# Reading a nanobody's interface with TusA

The starting design was a nanobody modelled against the sulfurtransferase TusA from Burkholderiales. Its CDR3 loop lay along a strand of the target and reached the target's N-terminus, while CDR2 and part of the framework rested on a helix. The structures and the direction of every binding change were computed, and none was checked by measurement.

Target sequence: MTEVHFDQVVEAQNLLCPLPILKAKKALSTMESGQVLKVLTTDPKAMGDFQAFCAQSKNQLLAQRDSGATTEHYIQRR

Starting nanobody: EVQLLESGGGEVQPGGSLRLSCAASGFTFSDYSISWYRQAPGKQREWVSIIGRRGSTYYAESVKGRFTISRDNAKNTLYLQMSSLRAEDTAVYYCARALAPDLINANPGEGYWGQGTLVTVKP

A model of the two together, with the target as the first chain:
Amino acid sequence: MTEVHFDQVVEAQNLLCPLPILKAKKALSTMESGQVLKVLTTDPKAMGDFQAFCAQSKNQLLAQRDSGATTEHYIQRR
Amino acid sequence: EVQLLESGGGEVQPGGSLRLSCAASGFTFSDYSISWYRQAPGKQREWVSIIGRRGSTYYAESVKGRFTISRDNAKNTLYLQMSSLRAEDTAVYYCARALAPDLINANPGEGYWGQGTLVTVKP
């Protein structure tokens, strides 16, 4: 398994759009530029939602991973 | 050396269809997620679609229902079937390989990208 560095984690499993995005925004607002947030989701829409969120907000989406029942999103705070 | 080569771009009328191909070499194609991105003139590159190594598919909302991603592991080829094309679909389309087998997208700045194929939807 490829390791991806992260500084904080948000647990958003079993939450539906838009809740995972909202939790990620709140966590990112408390982080310093360059720090990496790992978000755990189960909503199938989250893959595309985080792609769109990062493009719009200028936070960098470093990676996404399918870990069985969950999808991981690694976001670098702008 | 990892190589990705897009083809199938061209000019099309609104409502038309195109099928893009991405020929892959230099790695075990079936082990990786492969994706399509596009970049319109003056805009940032945006994600279009991803197909996982086990065949799961994901689409940007702007293309869902109109574009179909597929792969042929025997031919080491990724496809994007585009239909109901619109002017806003005009862009250079790139295929990209995930950085590692267990990742489902390829968005570090140094990922493995093709050189792109231009799709123009005439107004």

Numbering runs sequentially along each chain, without an antibody scheme. Each step made replacements in the running best, initially this nanobody.

## CDR2 and the middle of CDR3

Step 1 changed isoleucine 50 to methionine, tyrosine 58 to leucine and asparagine 107 to valine. Ile50 and Tyr58 had rested on target Met47, and Asn107 had hydrogen-bonded to the backbone of target Leu61. The bottom line was poorer predicted binding. No reliable pose emerged, so the loss could not be traced to any one replacement.

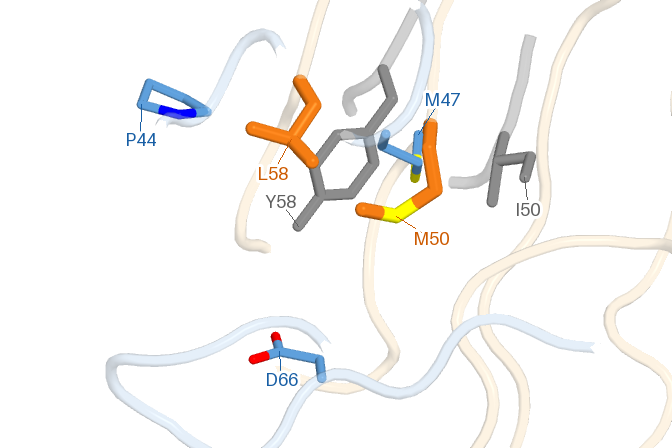
Tyrosine 58 to leucine and isoleucine 50 to methionine, with old side chains gray, new ones orange, and target Pro44, Met47 and Asp66 blue. Only one of the repeated predictions is pictured each time, with dashes for its possible hydrogen bonds; some don't hold up in repeat predictions, and the text doesn't count them.

Step 2 changed glycine 52 to leucine, leucine 99 to lysine and asparagine 105 to isoleucine. Only Asn105 had made steady contact, against target Ala63 and Gln64. The swap was predicted to leave an about equally good binder, and was not kept. Leu52 grazed target Met47 and Asp66, Lys99 found no partner, Ile105 lay against target Leu61 and Ala63, and binder Tyr58 reached target Pro44.

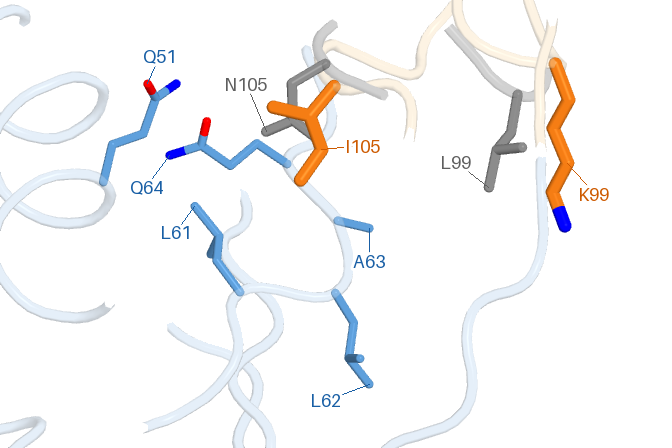
Asparagine 105 to isoleucine and leucine 99 to lysine, with target Gln51 and Leu61 through Gln64.

Step 3 changed glycine 52 to threonine, at a position with no lasting target contact. Predicted engagement intensified, and this became the running best. Thr52 had no steady partner either, so the contacts do not explain the gain. A branched side chain may have steadied CDR2.

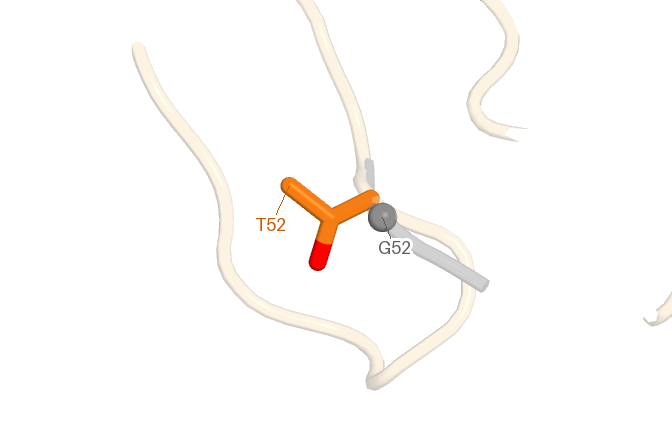
Glycine 52 to threonine, with no target residue close enough to draw.

## CDR3 between the N-terminus and the strand

Step 4 changed arginine 54 to histidine, aspartate 102 to glutamine and isoleucine 104 to glutamine. Arg54 had formed a salt bridge with target Asp66. Asp102 had paired with target Arg65, touched target Met1 and hydrogen-bonded to target Thr2. Ile104 had nestled among target Met47, Gln64, Arg65 and Asp66, its backbone bonded to that of Gln64. The result was far poorer predicted binding, with no dependable pose. Removing charge pairs and hydrophobic packing together probably cost too much.

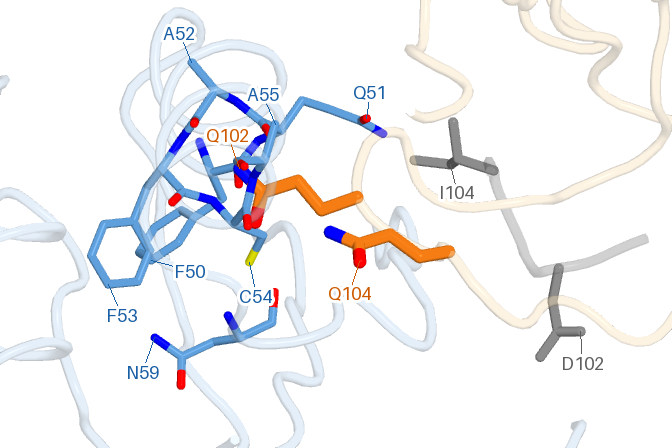
Isoleucine 104 to glutamine and aspartate 102 to glutamine, laid onto the earlier design's pose, with target Phe50 through Ala55 and Asn59.

Step 5 changed alanine 100, which sat against target Thr2, to leucine. This left a weaker binder in the prediction. Leu100 only brushed that threonine, binder Asp102 lost its hydrogen bonds to it, and binder Leu103 left target Ala63, although binder Asn107 gained a bond to the backbone of target Leu61. The extra bulk seems to have displaced the target's N-terminus.

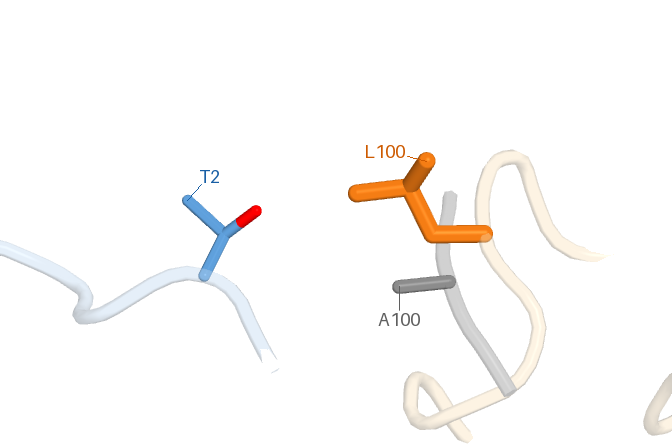
Alanine 100 to leucine, beside target Thr2.

Step 6 changed alanine 100 to tyrosine, asparagine 105 to arginine and glutamate 110 to tyrosine. Ala100 had touched target Thr2, while Glu110 had no steady partner. Asn105 had lain on target Ala63 and Gln64, bonding to the latter's backbone. Modelled engagement waned sharply, and the nanobody could not be placed with confidence. Crowding at positions 100 and 105 is a plausible cause.

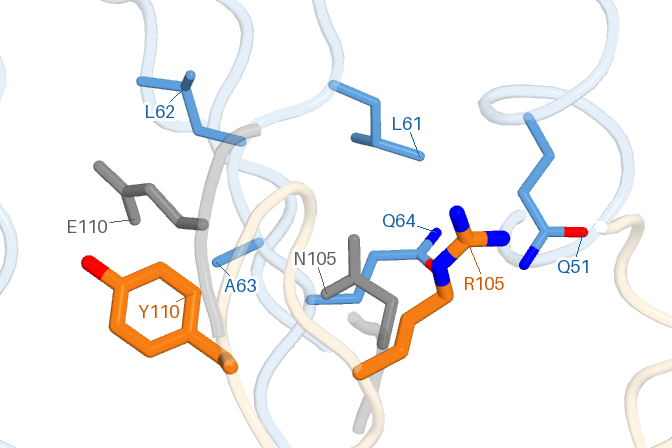
Asparagine 105 to arginine and glutamate 110 to tyrosine, with target Gln51 and Leu61 through Gln64.

Step 7 changed only asparagine 105 to leucine, at that same spot on target Ala63 and Gln64. The verdict was poorer predicted binding. Leu105 merely skimmed target Gln51 and Gln64. Leucine is close to asparagine in size, but its side chain cannot hydrogen-bond, and here it apparently offered little in exchange.

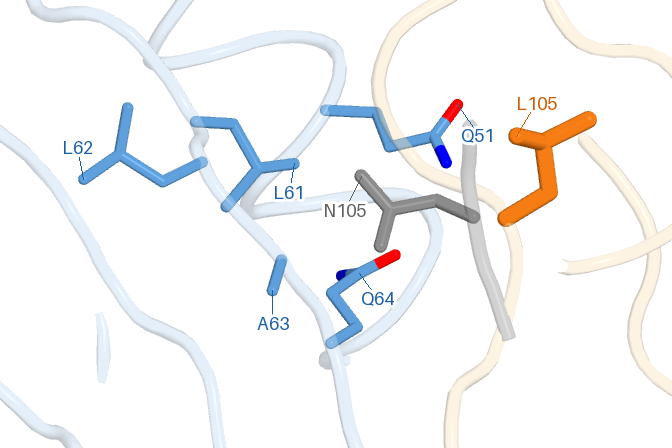
Asparagine 105 to leucine, with target Gln51 and Leu61 through Gln64.

Step 8 combined asparagine 105 to leucine with glutamate 110 to aspartate and glycine 111 to aspartate. Of the old residues, only Asn105 had steadily touched the target. The swap was expected to leave a far weaker binder, and gave no trustworthy pose. Since leucine alone had cost less, the aspartates probably added harm, perhaps by reshaping the loop's base.

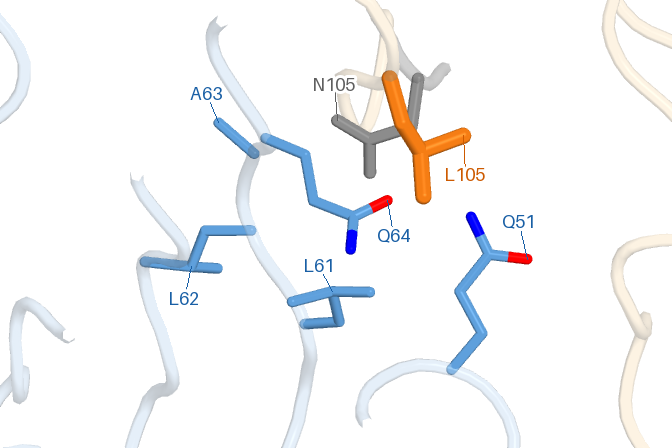
The asparagine 105 to leucine replacement of step 8, with target Gln51 and Leu61 through Gln64.

Step 9 changed isoleucine 104 to arginine, where the old side chain lay between target Met47 and the strand from Gln64 to Asp66. Computed engagement fell steeply, and no convincing pose remained. A long, charged side chain probably suited this niche much less than a compact hydrophobic one.

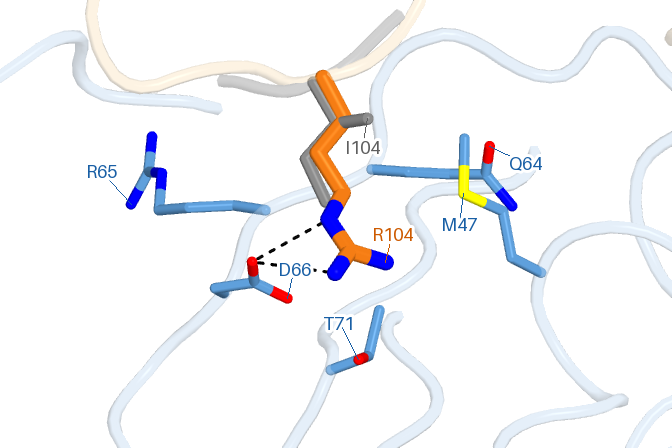
Isoleucine 104 to arginine, with target Met47, Gln64, Arg65 and Asp66.

## Along the target's strand

Step 10 changed isoleucine 50 to valine, isoleucine 104 to leucine and proline 108 to glycine. Ile50 had grazed target Gln51, Ile104 had filled its niche beside target Met47, and Pro108 had lacked steady contact. The net effect was improved predicted binding, and all three joined Thr52 in the running best.

Leu104 preserved isoleucine's contacts, Val50 brushed target Met47, and Gly108 brushed target Gln60 and Leu61. Binder Trp47 gained packing on target Met47, and binder Asn107 bonded to target Gln51. Binder Asn105 traded its earlier contacts for a bond to the side chain of target Gln64. Removing proline may have let the loop resettle, though that replacement was not tested alone.

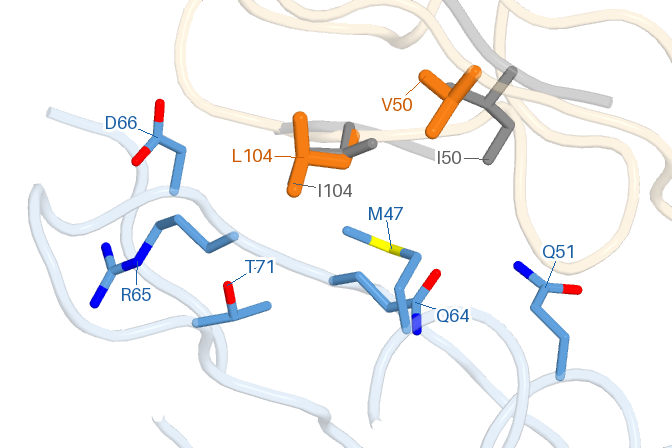
Isoleucine 104 to leucine and isoleucine 50 to valine, with target Met47, Gln51 and Gln64 through Asp66.

Step 11 changed alanine 100 to glycine, leucine 103 to tyrosine and asparagine 105 to proline. Ala100 had touched target Thr2, Leu103 had lain against target Thr2 and Arg65, and Asn105 had bonded to target Gln64. These replacements left a far weaker predicted binder, without a reliable pose. Proline may have distorted the backbone, or tyrosine may have been too large.

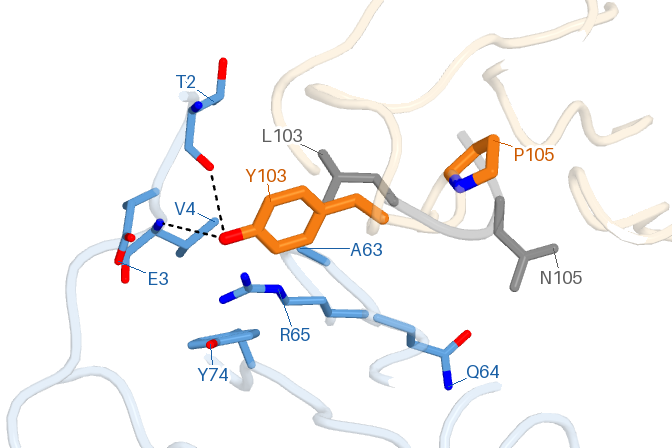
Leucine 103 to tyrosine and asparagine 105 to proline, with target Thr2, Val4 and Ala63 through Arg65.

Step 12 changed leucine 104 to isoleucine, asparagine 105 to leucine and alanine 106 to glycine. Leu104 had occupied the niche by target Met47, Asn105 had bonded to target Gln64, and Ala106 had no lasting partner. Predicted engagement intensified greatly, making this the running best.

Gly106 and Asn107 formed backbone-to-backbone hydrogen bonds with target Leu62 and Leu61, respectively. Ile104 kept hold of target Met47 and Gln64, and binder Leu103 reached target Val4, while the Trp47 and Asn107 contacts gained in step 10 disappeared. Leu105, unfavorable alone in step 7, only grazed target Gln51 and Leu62. Glycine's flexibility may have let the loop pair with the strand, but the gain belongs to the combination.

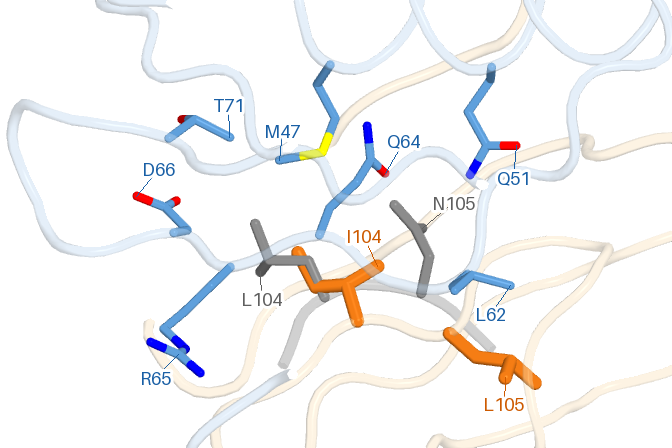
Leucine 104 to isoleucine and asparagine 105 to leucine, with target Met47, Gln51, Leu62 and Gln64.

## Around the target's Arg65 and Asp66

Step 13 changed serine 56 to threonine, tyrosine 58 to phenylalanine and leucine 105 to lysine. Ser56 had brushed target Asp66, and Leu105 had skimmed target Gln51 and Leu62. Tyr58 had rested on target Met47 and hydrogen-bonded to target Asp66. The bottom line was far poorer computed binding, with no dependable placement. Phenylalanine lacks tyrosine's hydroxyl, which may account for part of the loss.

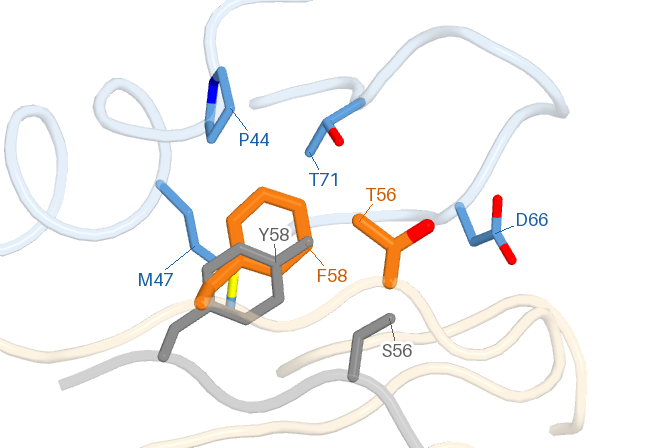
Tyrosine 58 to phenylalanine and serine 56 to threonine, with target Pro44, Met47 and Asp66.

Step 14 changed tyrosine 58 to tryptophan, aspartate 102 to leucine and asparagine 107 to lysine. Tyr58 had contacted target Met47 and Asp66, Asp102 had held target Met1, Thr2 and Arg65, and Asn107 had bonded to target Leu61. The swap was predicted to leave a much weaker binder.

Trp58 still lay on target Met47 and bonded to the backbone of target Pro44, and Lys107 kept the backbone bond. Leu102, however, only grazed the strand, and binder Glu61 lost its salt bridge to target Lys45. Losing aspartate's polar network is the likeliest explanation, though it was not isolated.

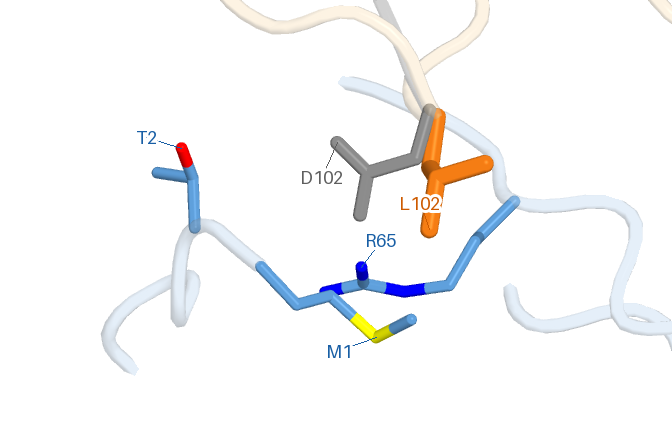
Aspartate 102 to leucine, with target Met1, Thr2 and Arg65.

## The CDR3 backbone and its neighbors

Step 15 changed alanine 100 to glycine, glycine 106 to alanine and glycine 109 to serine. Ala100 had touched target Thr2, Gly106 had bonded to target Leu62, and Gly109 had brushed target Leu61 and Leu62. Modelled engagement waned greatly.

Gly100 scarcely reached target Thr2. Ala106 pressed against both target leucines, and Ser109 bonded to the backbone of target Leu62, but the backbone pairing of binder positions 106 to 108 vanished. The added methyl group may have pushed the loop out of alignment.

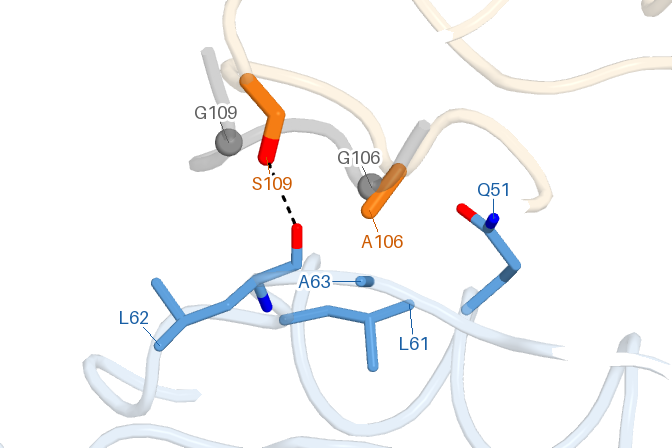
Glycine 106 to alanine and glycine 109 to serine, with target Gln51, Leu61, Leu62 and Ala63.

Step 16 changed isoleucine 104 to arginine in the remodelled loop, where Ile104 had touched target Met47 and Gln64. The outcome was far poorer predicted binding. Arg104 kept the backbone bond to target Gln64 and gained a salt bridge with target Asp66, but left target Met47. Binder Tyr58 lost its bond to that aspartate, and binder Gly106 its bond to target Leu62. The new charge pair apparently could not repay those losses.

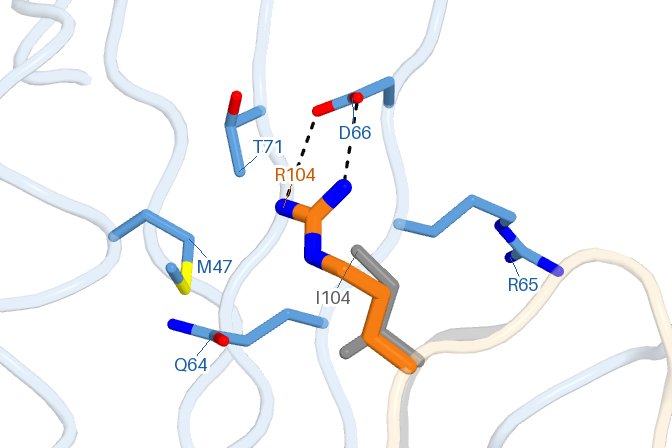
Isoleucine 104 to arginine, with target Met47, Gln64, Asp66 and Thr71.

## The whole interface

The best design overall came from step 12. It had a confidently modelled interface and far better predicted binding than the start, from which it differed by Val50, Thr52, Leu105, Gly106 and Gly108.

Final nanobody: EVQLLESGGGEVQPGGSLRLSCAASGFTFSDYSISWYRQAPGKQREWVSVITRRGSTYYAESVKGRFTISRDNAKNTLYLQMSSLRAEDTAVYYCARALAPDLILGNGGEGYWGQGTLVTVKP

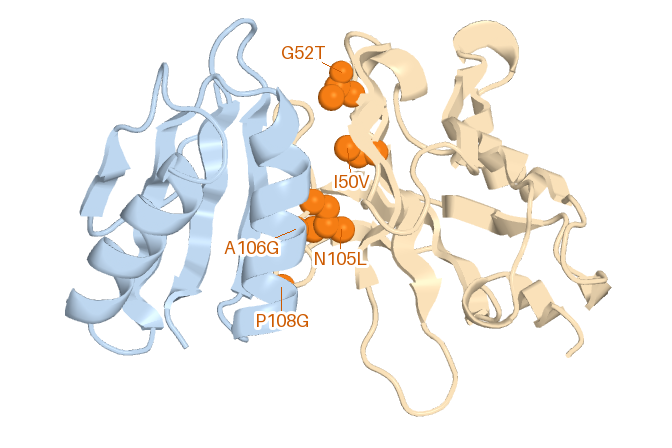
The final complex, with the target pale blue, the binder pale orange and side chains that differ from the start as orange spheres.

The predictions favor a CDR3 that pairs its backbone with the target's strand, through binder positions 104 and 106 to 108 against target Gln64, Leu62 and Leu61. Glycine at 106 and 108 appears to suit that arrangement, though each arrived with other replacements. The preferred residue at 105 seems to depend on the surrounding loop.

Among binder side chains, they favor isoleucine or leucine at 104 against target Met47, leucine at 103 by target Val4, a small alanine at 100, and aspartate at 102 to link target Thr2 and Arg65. On the helix side, they favor keeping Trp47 against target Gly48 and Gln51, and Tyr58 between target Met47 and Asp66. They argue against bulk at 100, arginine at 104 even when it finds a salt bridge, and new contacts that come at the expense of backbone pairing.